Q: The target is the flagellar protein FlbT from Verrucomicrobiota: MALKLKLKPHESVFLNGALIKNGSSSAEFEVLNQVPLLREKDILLEADADTSCKKLYLIVQTMYFDPSKKLDCFQLFSQLALDVIRAAPSTGQFLEKIHPLVSDSDYYHALKETQKLIQYEAQLLANAKQAK

The starting minibinder is: DEEDDELELSFFLSMMRDYVRSFGGSVDVDDDDGISYTLDPKNGEEGERLMRFFEREYRRLRRRMRRRRRRRQ

In silico complex, binder last:
Amino acid sequence: MALKLKLKPHESVFLNGALIKNGSSSAEFEVLNQVPLLREKDILLEADADTSCKKLYLIVQTMYFDPSKKLDCFQLFSQLALDVIRAAPSTGQFLEKIHPLVSDSDYYHALKETQKLIQYEAQLLANAKQAK
Amino acid sequence: DEEDDELELSFFLSMMRDYVRSFGGSVDVDDDDGISYTLDPKNGEEGERLMRFFEREYRRLRRRMRRRRRRRQ
């Protein structure tokens, strides 16, 4: 029922609407109820979203951080997802897993599936670079 | 090509049905390019804006697919 949250020095975490940065010492907390939580390694900054699949991640992250934006984010997600699958039909295998998670408001697992899509996109981009 | 168009259509329909269901609505799609839907009134204008987006994209997809079929025949 409780989640143990251990933070390294200077590590950031998103916790239920707040972005928290730890101080100079390790810290341990128990999160006693289920709330949105995302560790620093999984937080994408807008400046770093330089590919279409990273932009999809940012949209899902926005819904996770602020569920009141869900409907506007659905439109943005849908538009970009259609652009991605049109450009690279093989991304469909990932997108088919992601959109049900988004629609069910399971944003954490949607983000984890989108990480796999970003890795796949990186492979596609690397292959295109090698071709010329 | 036609296989890629069918994949995109299948993905679009699956995504649309999930989203509409997630905010308490229902949608029915006719093979003759028709979308009919109901929405929970609580979603207001934002929900109607989303459905207008889905209707536009469905029409675009179907027009593109019809054009490609004509070229092959």

A: Every structure and binding outcome here comes from computation rather than measurement.

Q: The first round is R64Y, replacing a helix 2 arginine near the target's like-charged R86. How does it rank against the parent sequence?

A: Below it, by prediction. The tyrosine packs against R86, but contacts from binder F11 and M15 to target L82 disappear. Removing the repulsion apparently isn't enough.

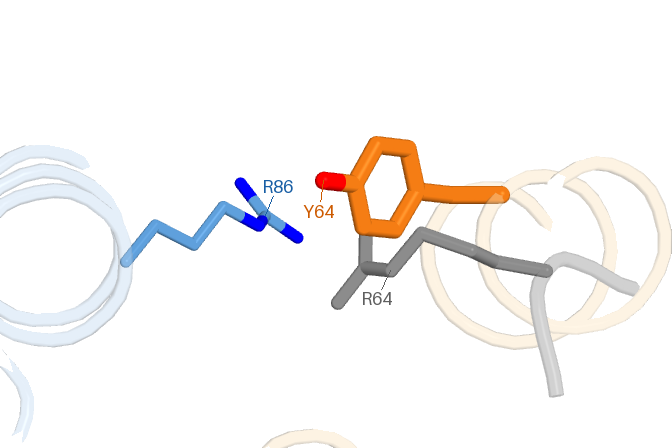
R64Y beside target R86, with the old side chain gray, the new one orange and target residues blue. The close-ups each come from a single predicted structure, whose polar contacts are dashed; the discussion ignores those that don't recur across predictions.

Q: Next come D4E, D18N and M65I. Binder D4 touches target P89, D18 hydrogen-bonds to target H99, and M65 has no steady partner. Better or worse?

A: Worse in predicted binding. E4 keeps P89, while N18 only grazes target H99, P100 and S103. The lost hydrogen bond may contribute, though no edit is isolated.

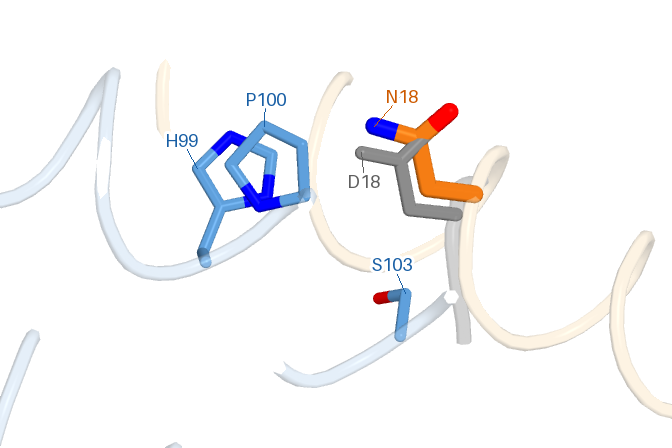
D18N with target H99, P100 and S103.

Q: L7F, F53L and E57R change residues touching target I85 and P89; Q75, S78 and Q79; and L82, respectively. Better, worse or tie?

A: Far worse, as modelled. No reliable bound arrangement emerges, so contacts cannot say which edit is responsible.

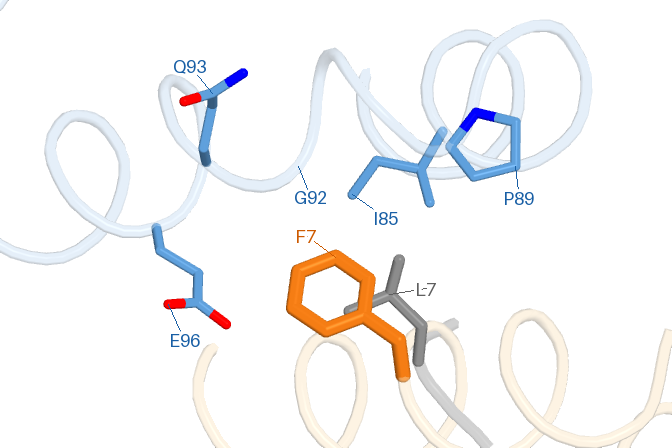
L7F with target I85, P89 and E96.

Q: F11Y alters a helix 1 ring nestled among target A81, L82, I85, L95, E96 and H99. What's the verdict?

A: Unfavorable: much weaker predicted binding, with no dependable placement. Tyrosine adds only a hydroxyl, which suggests this largely nonpolar pocket lacks either room or a partner for it.

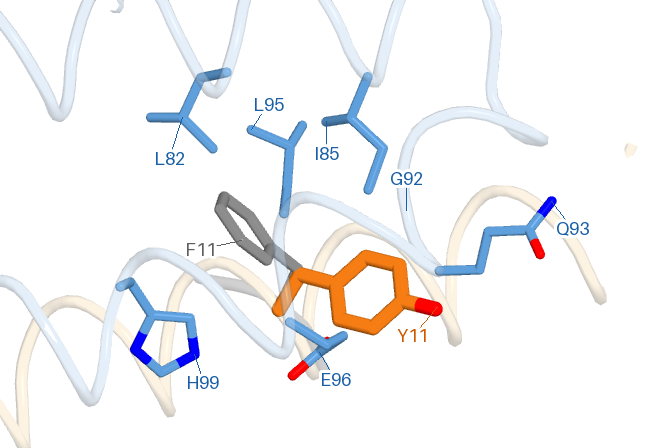
F11Y laid onto the earlier design's pose, with target L82, I85, L95 and H99.

Q: Consider F11I, Y19V and F23W. Binder F11 fills that pocket, Y19 touches target F74, F77, V102 and S103, and F23 meets target L71 and F74. Tighter or looser?

A: Far looser, by prediction. The binder sits differently, with I11 on target F74 and Q75, V19 on L82 and W23 on P89. Shrinking two aromatics while enlarging another probably spoils the original fit.

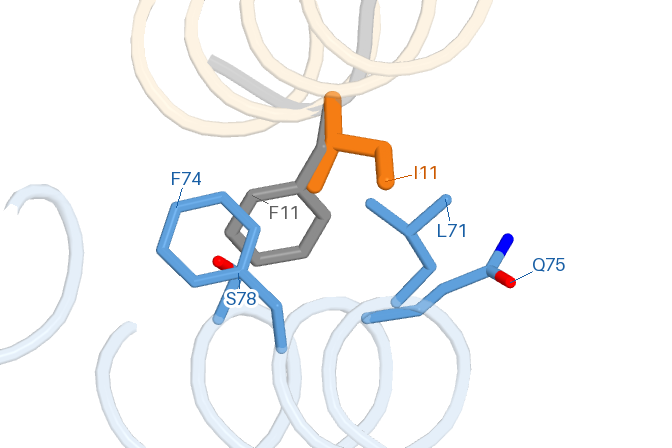
F11I with target F74 and Q75, the old binder laid onto the new pose.

Q: How does S14L with D18Y and F23M rank? Binder S14 and D18 both hydrogen-bond to target H99, and F23 rests on target L71 and F74.

A: Far below the parent sequence in the predictions. Its placement is uncertain, so disrupted bonding to H99 is only a possible cause.

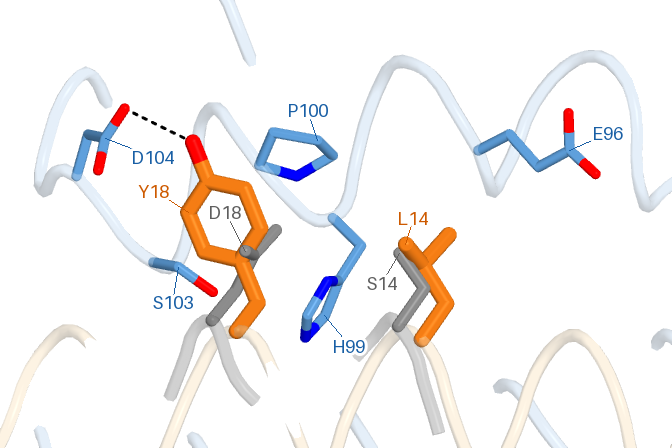
D18Y and S14L with target E96, H99 and S103.

Q: E8N replaces the glutamate that forms a salt bridge with target R86. Would it bind better or worse?

A: Much worse, as computed, with no trustworthy pose. Short, neutral asparagine plausibly gives up both the charge pairing and glutamate's packing against R86.

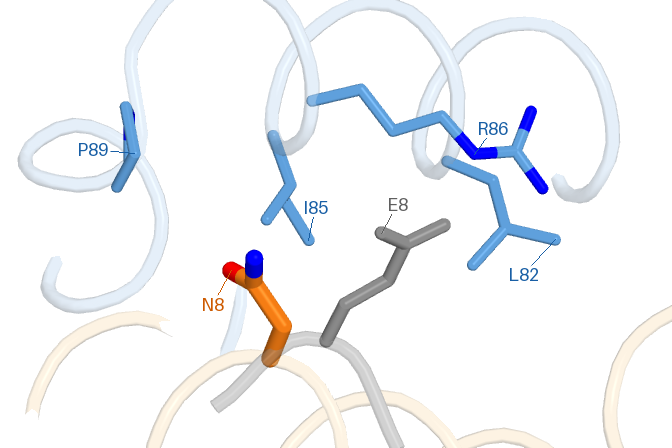
E8N with target L82, I85 and R86.

Q: D18L alone removes the aspartate bonded to target H99. Better, worse or tie?

A: Far worse, by prediction. The binder finds no convincing position. Leucine's side chain cannot hydrogen-bond, and may suit this fairly polar patch poorly.

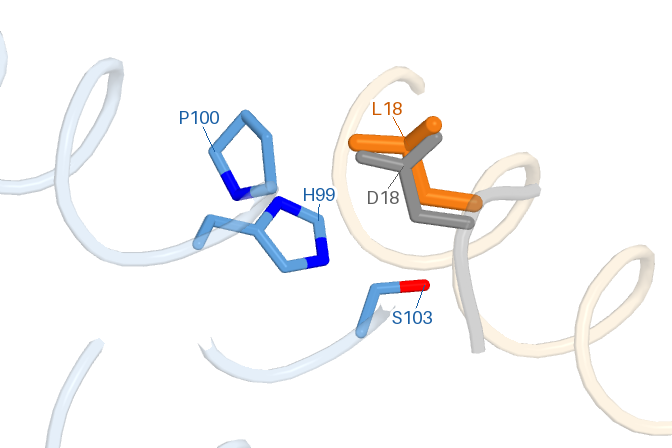
D18L with target H99, P100 and S103.

Q: What's the verdict on D18N, Y19L and S22V? Binder D18 contacts target H99, Y19 the patch around target F74 and F77, and S22 target S103.

A: Strongly unfavorable for predicted binding. Three nearby contact residues change together, and without a credible pose their effects cannot be separated.

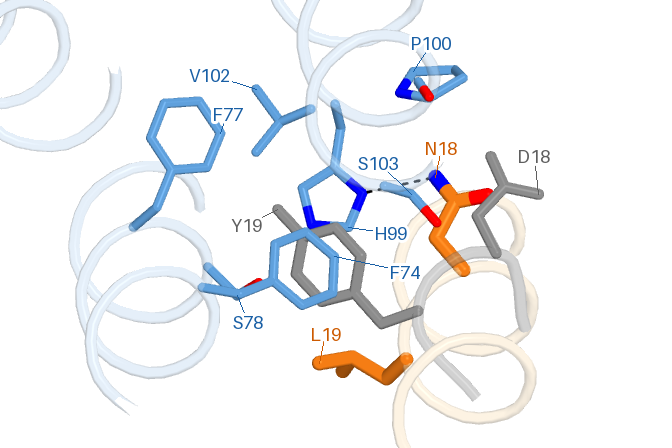
D18N and Y19L with target F74, F77, H99 and S103.

Q: L50V shortens a helix 2 residue lying against target F74 and Q75. Tighter or looser?

A: Much looser, as modelled. V50 only brushes target L71 and Q75, and binder Y19 loses target V102 and S103. Leucine's reach may help seat both helices.

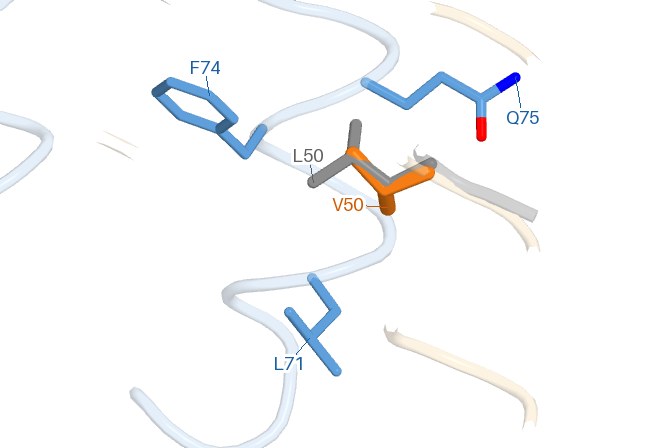
L50V with target L71, F74 and Q75.

Q: Now Y19M, G44A and R64Y. Binder Y19 touches target F74, F77, V102 and S103, G44 has no steady contact, and R64 lies near target R86. Where does this rank?

A: Above the parent sequence in predicted binding, so all three edits carry forward. M19 meets target K70, F74 and S103, Y64 lies against R86, and A44 stays off the interface. Binder M15 and M16 also gain target F74.

Flexible methionine may let helix 1 settle differently, and alanine generally stabilizes helices relative to glycine. Since R64Y alone fares worse, the gain seems to need at least one of its companions.

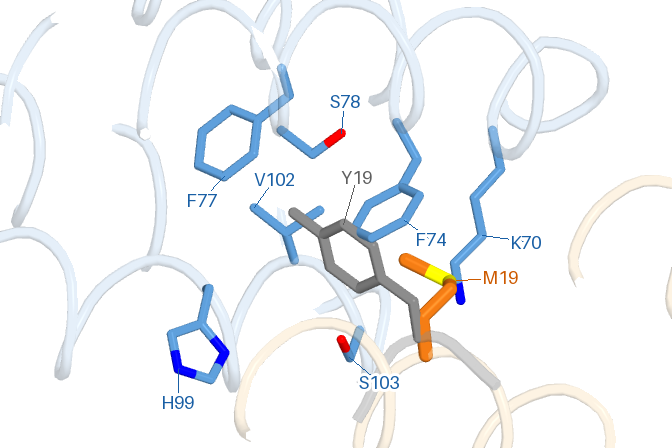
Y19M with target K70, F74, F77 and S103.

Q: On this new parent sequence, E8L removes the salt bridge to target R86. Better or worse?

A: Better, by prediction, and it joins the parent sequence. L8 still touches R86 and adds target L82 and I85, while binder F11 regains L82 and M19 gains target F77. Both leucine and the earlier asparagine drop the charge, but leucine offers a nonpolar surface that probably more than repays the loss.

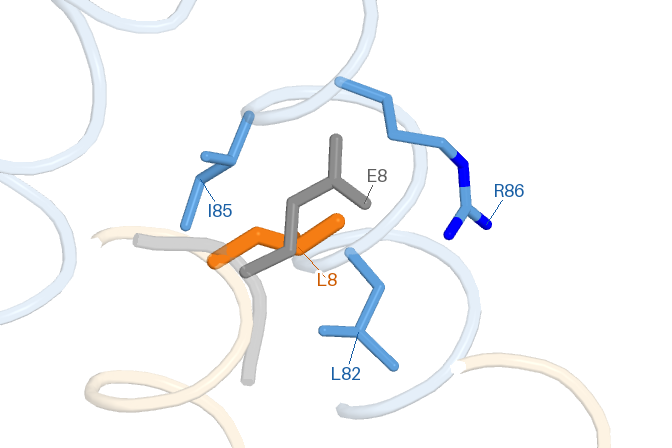
E8L with target L82, I85 and R86.

Q: D4L, F11L and R49W change residues on target P89, the pocket around I85 and L95, and L71, respectively. Better, worse or tie?

A: Far worse, as computed, with no well-defined complex. Leucine may underfill the pocket, although the other edits could also be responsible.

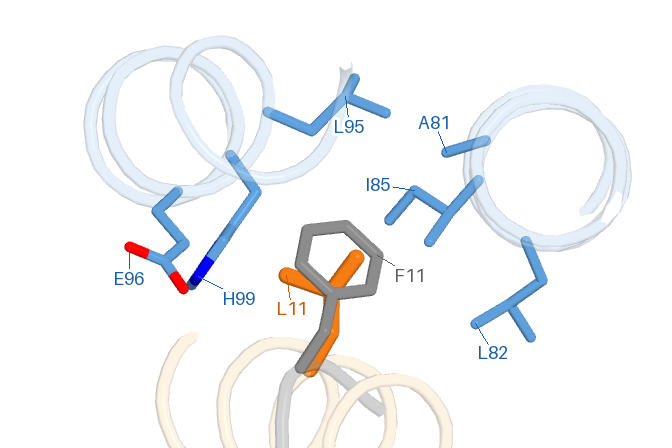
F11L with target A81, L82, I85, L95 and H99.

Q: What's the verdict on D18H? By now, binder D18 only skims target H99, P100 and S103.

A: Indifferent: no real change in predicted binding, so D18 stays. Histidine packs against H99 and P100 without apparent benefit. Its polarity may make it more acceptable than leucine, though those edits are made on different parent sequences.

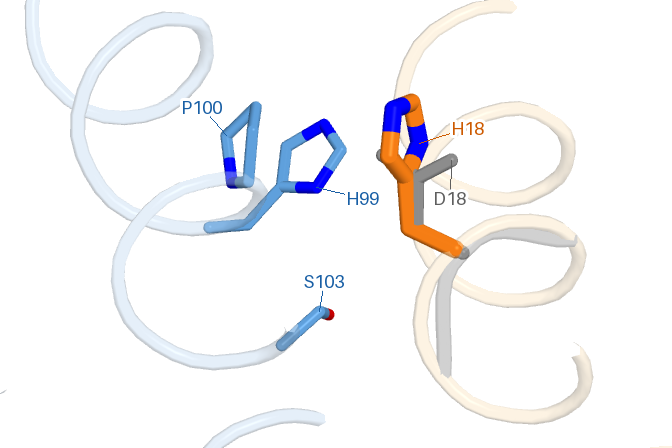
D18H with target H99, P100 and S103.

Q: Take M15K, D18S and L50Y. Binder M15 sits on target F77, S78 and H99, D18 grazes the H99 patch, and L50 now touches target L71. Tighter or looser?

A: Far looser is the prediction, and the binder cannot be placed reliably. Burying lysine's charge or crowding in tyrosine could each be costly.

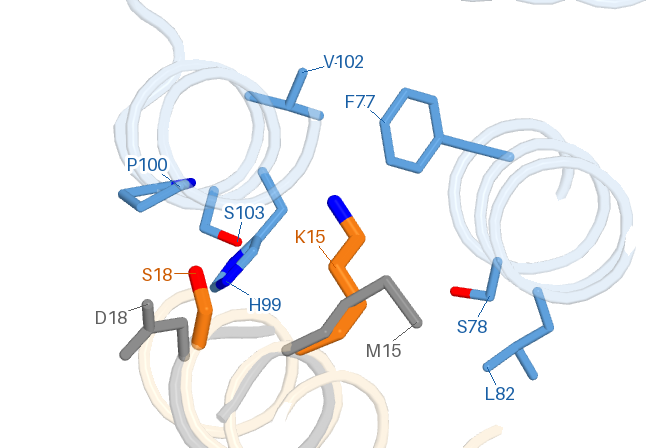
M15K and D18S laid onto the earlier design's pose, with target F77, S78 and H99.

Q: How does L7Y with L8I and M19R rank? The old residues touch target P89; L82, I85 and R86; and F74 and F77, respectively.

A: Far below the parent sequence, as modelled. Y7 meets target I85 and G92 and hydrogen-bonds to E96, but I8 loses target L82 and R19 loses F77. The new bond seemingly cannot offset thinner packing and a charge beside the aromatic patch.

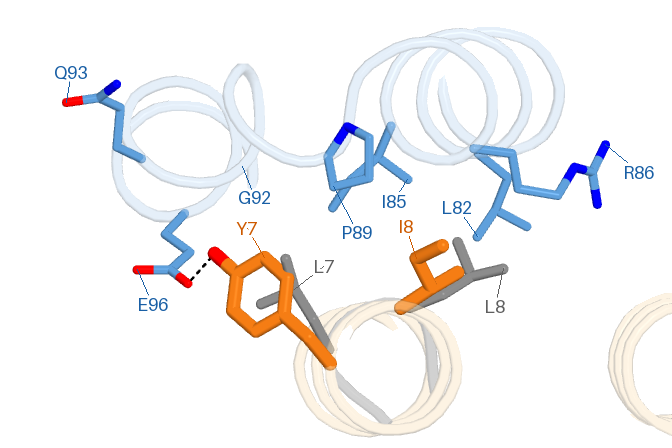
L7Y and L8I with target L82, I85, R86, G92 and E96.

Q: Then L50M, E57T and R60K. Binder L50 touches target L71, while E57 grazes target Q79 and L82, and R60 grazes Q79. Better or worse?

A: Worse, by prediction. M50 keeps L71, T57 hardly reaches L82, and K60 has no steady partner. Binder M19 loses target F77, and F23 loses target K70 and F74, so the cost may be indirect.

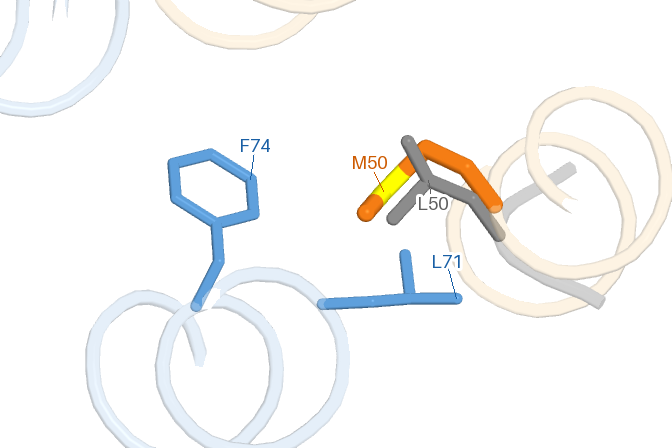
L50M with target L71 and F74.

Q: Which design comes out best overall?

A: The one carrying E8L, Y19M, G44A and R64Y. It is predicted to bind far better than the start, with a confidently modelled interface: DEEDDELLLSFFLSMMRDMVRSFGGSVDVDDDDGISYTLDPKNAEEGERLMRFFEREYRRLRRYMRRRRRRRQ

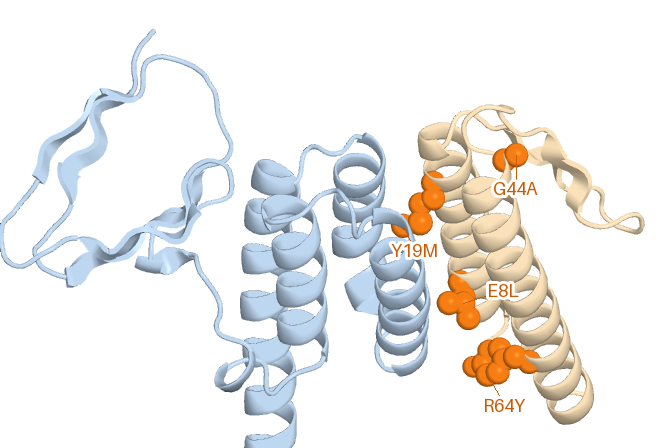
The final complex, with the target pale blue, the binder pale orange and side chains that differ from the start as orange spheres.

Q: So what does this target want from a binder?

A: The predictions favor a nonpolar stripe along helix 1. That means leucine at binder position 8 against target L82, I85 and R86, and phenylalanine at 11 in the pocket around I85 and L95, both supported by single edits. Binder M15, M19 and F23 extend the stripe across target F77, F74 and L71, though their evidence comes from combined edits.

Alongside it, binder S14 and S22 hydrogen-bond to target H99, K70 and the S103 backbone, and position 18 accepts aspartate or histidine. On helix 2, the favored design has L50 on target L71, F53 on target Q75, S78 and Q79, and Y64 on target R86.

The predictions disfavor tyrosine at binder position 11, asparagine at 8, leucine at 18 and valine at 50. Less certainly, they also argue against smaller side chains at 11 and positive charges at 15 or 19.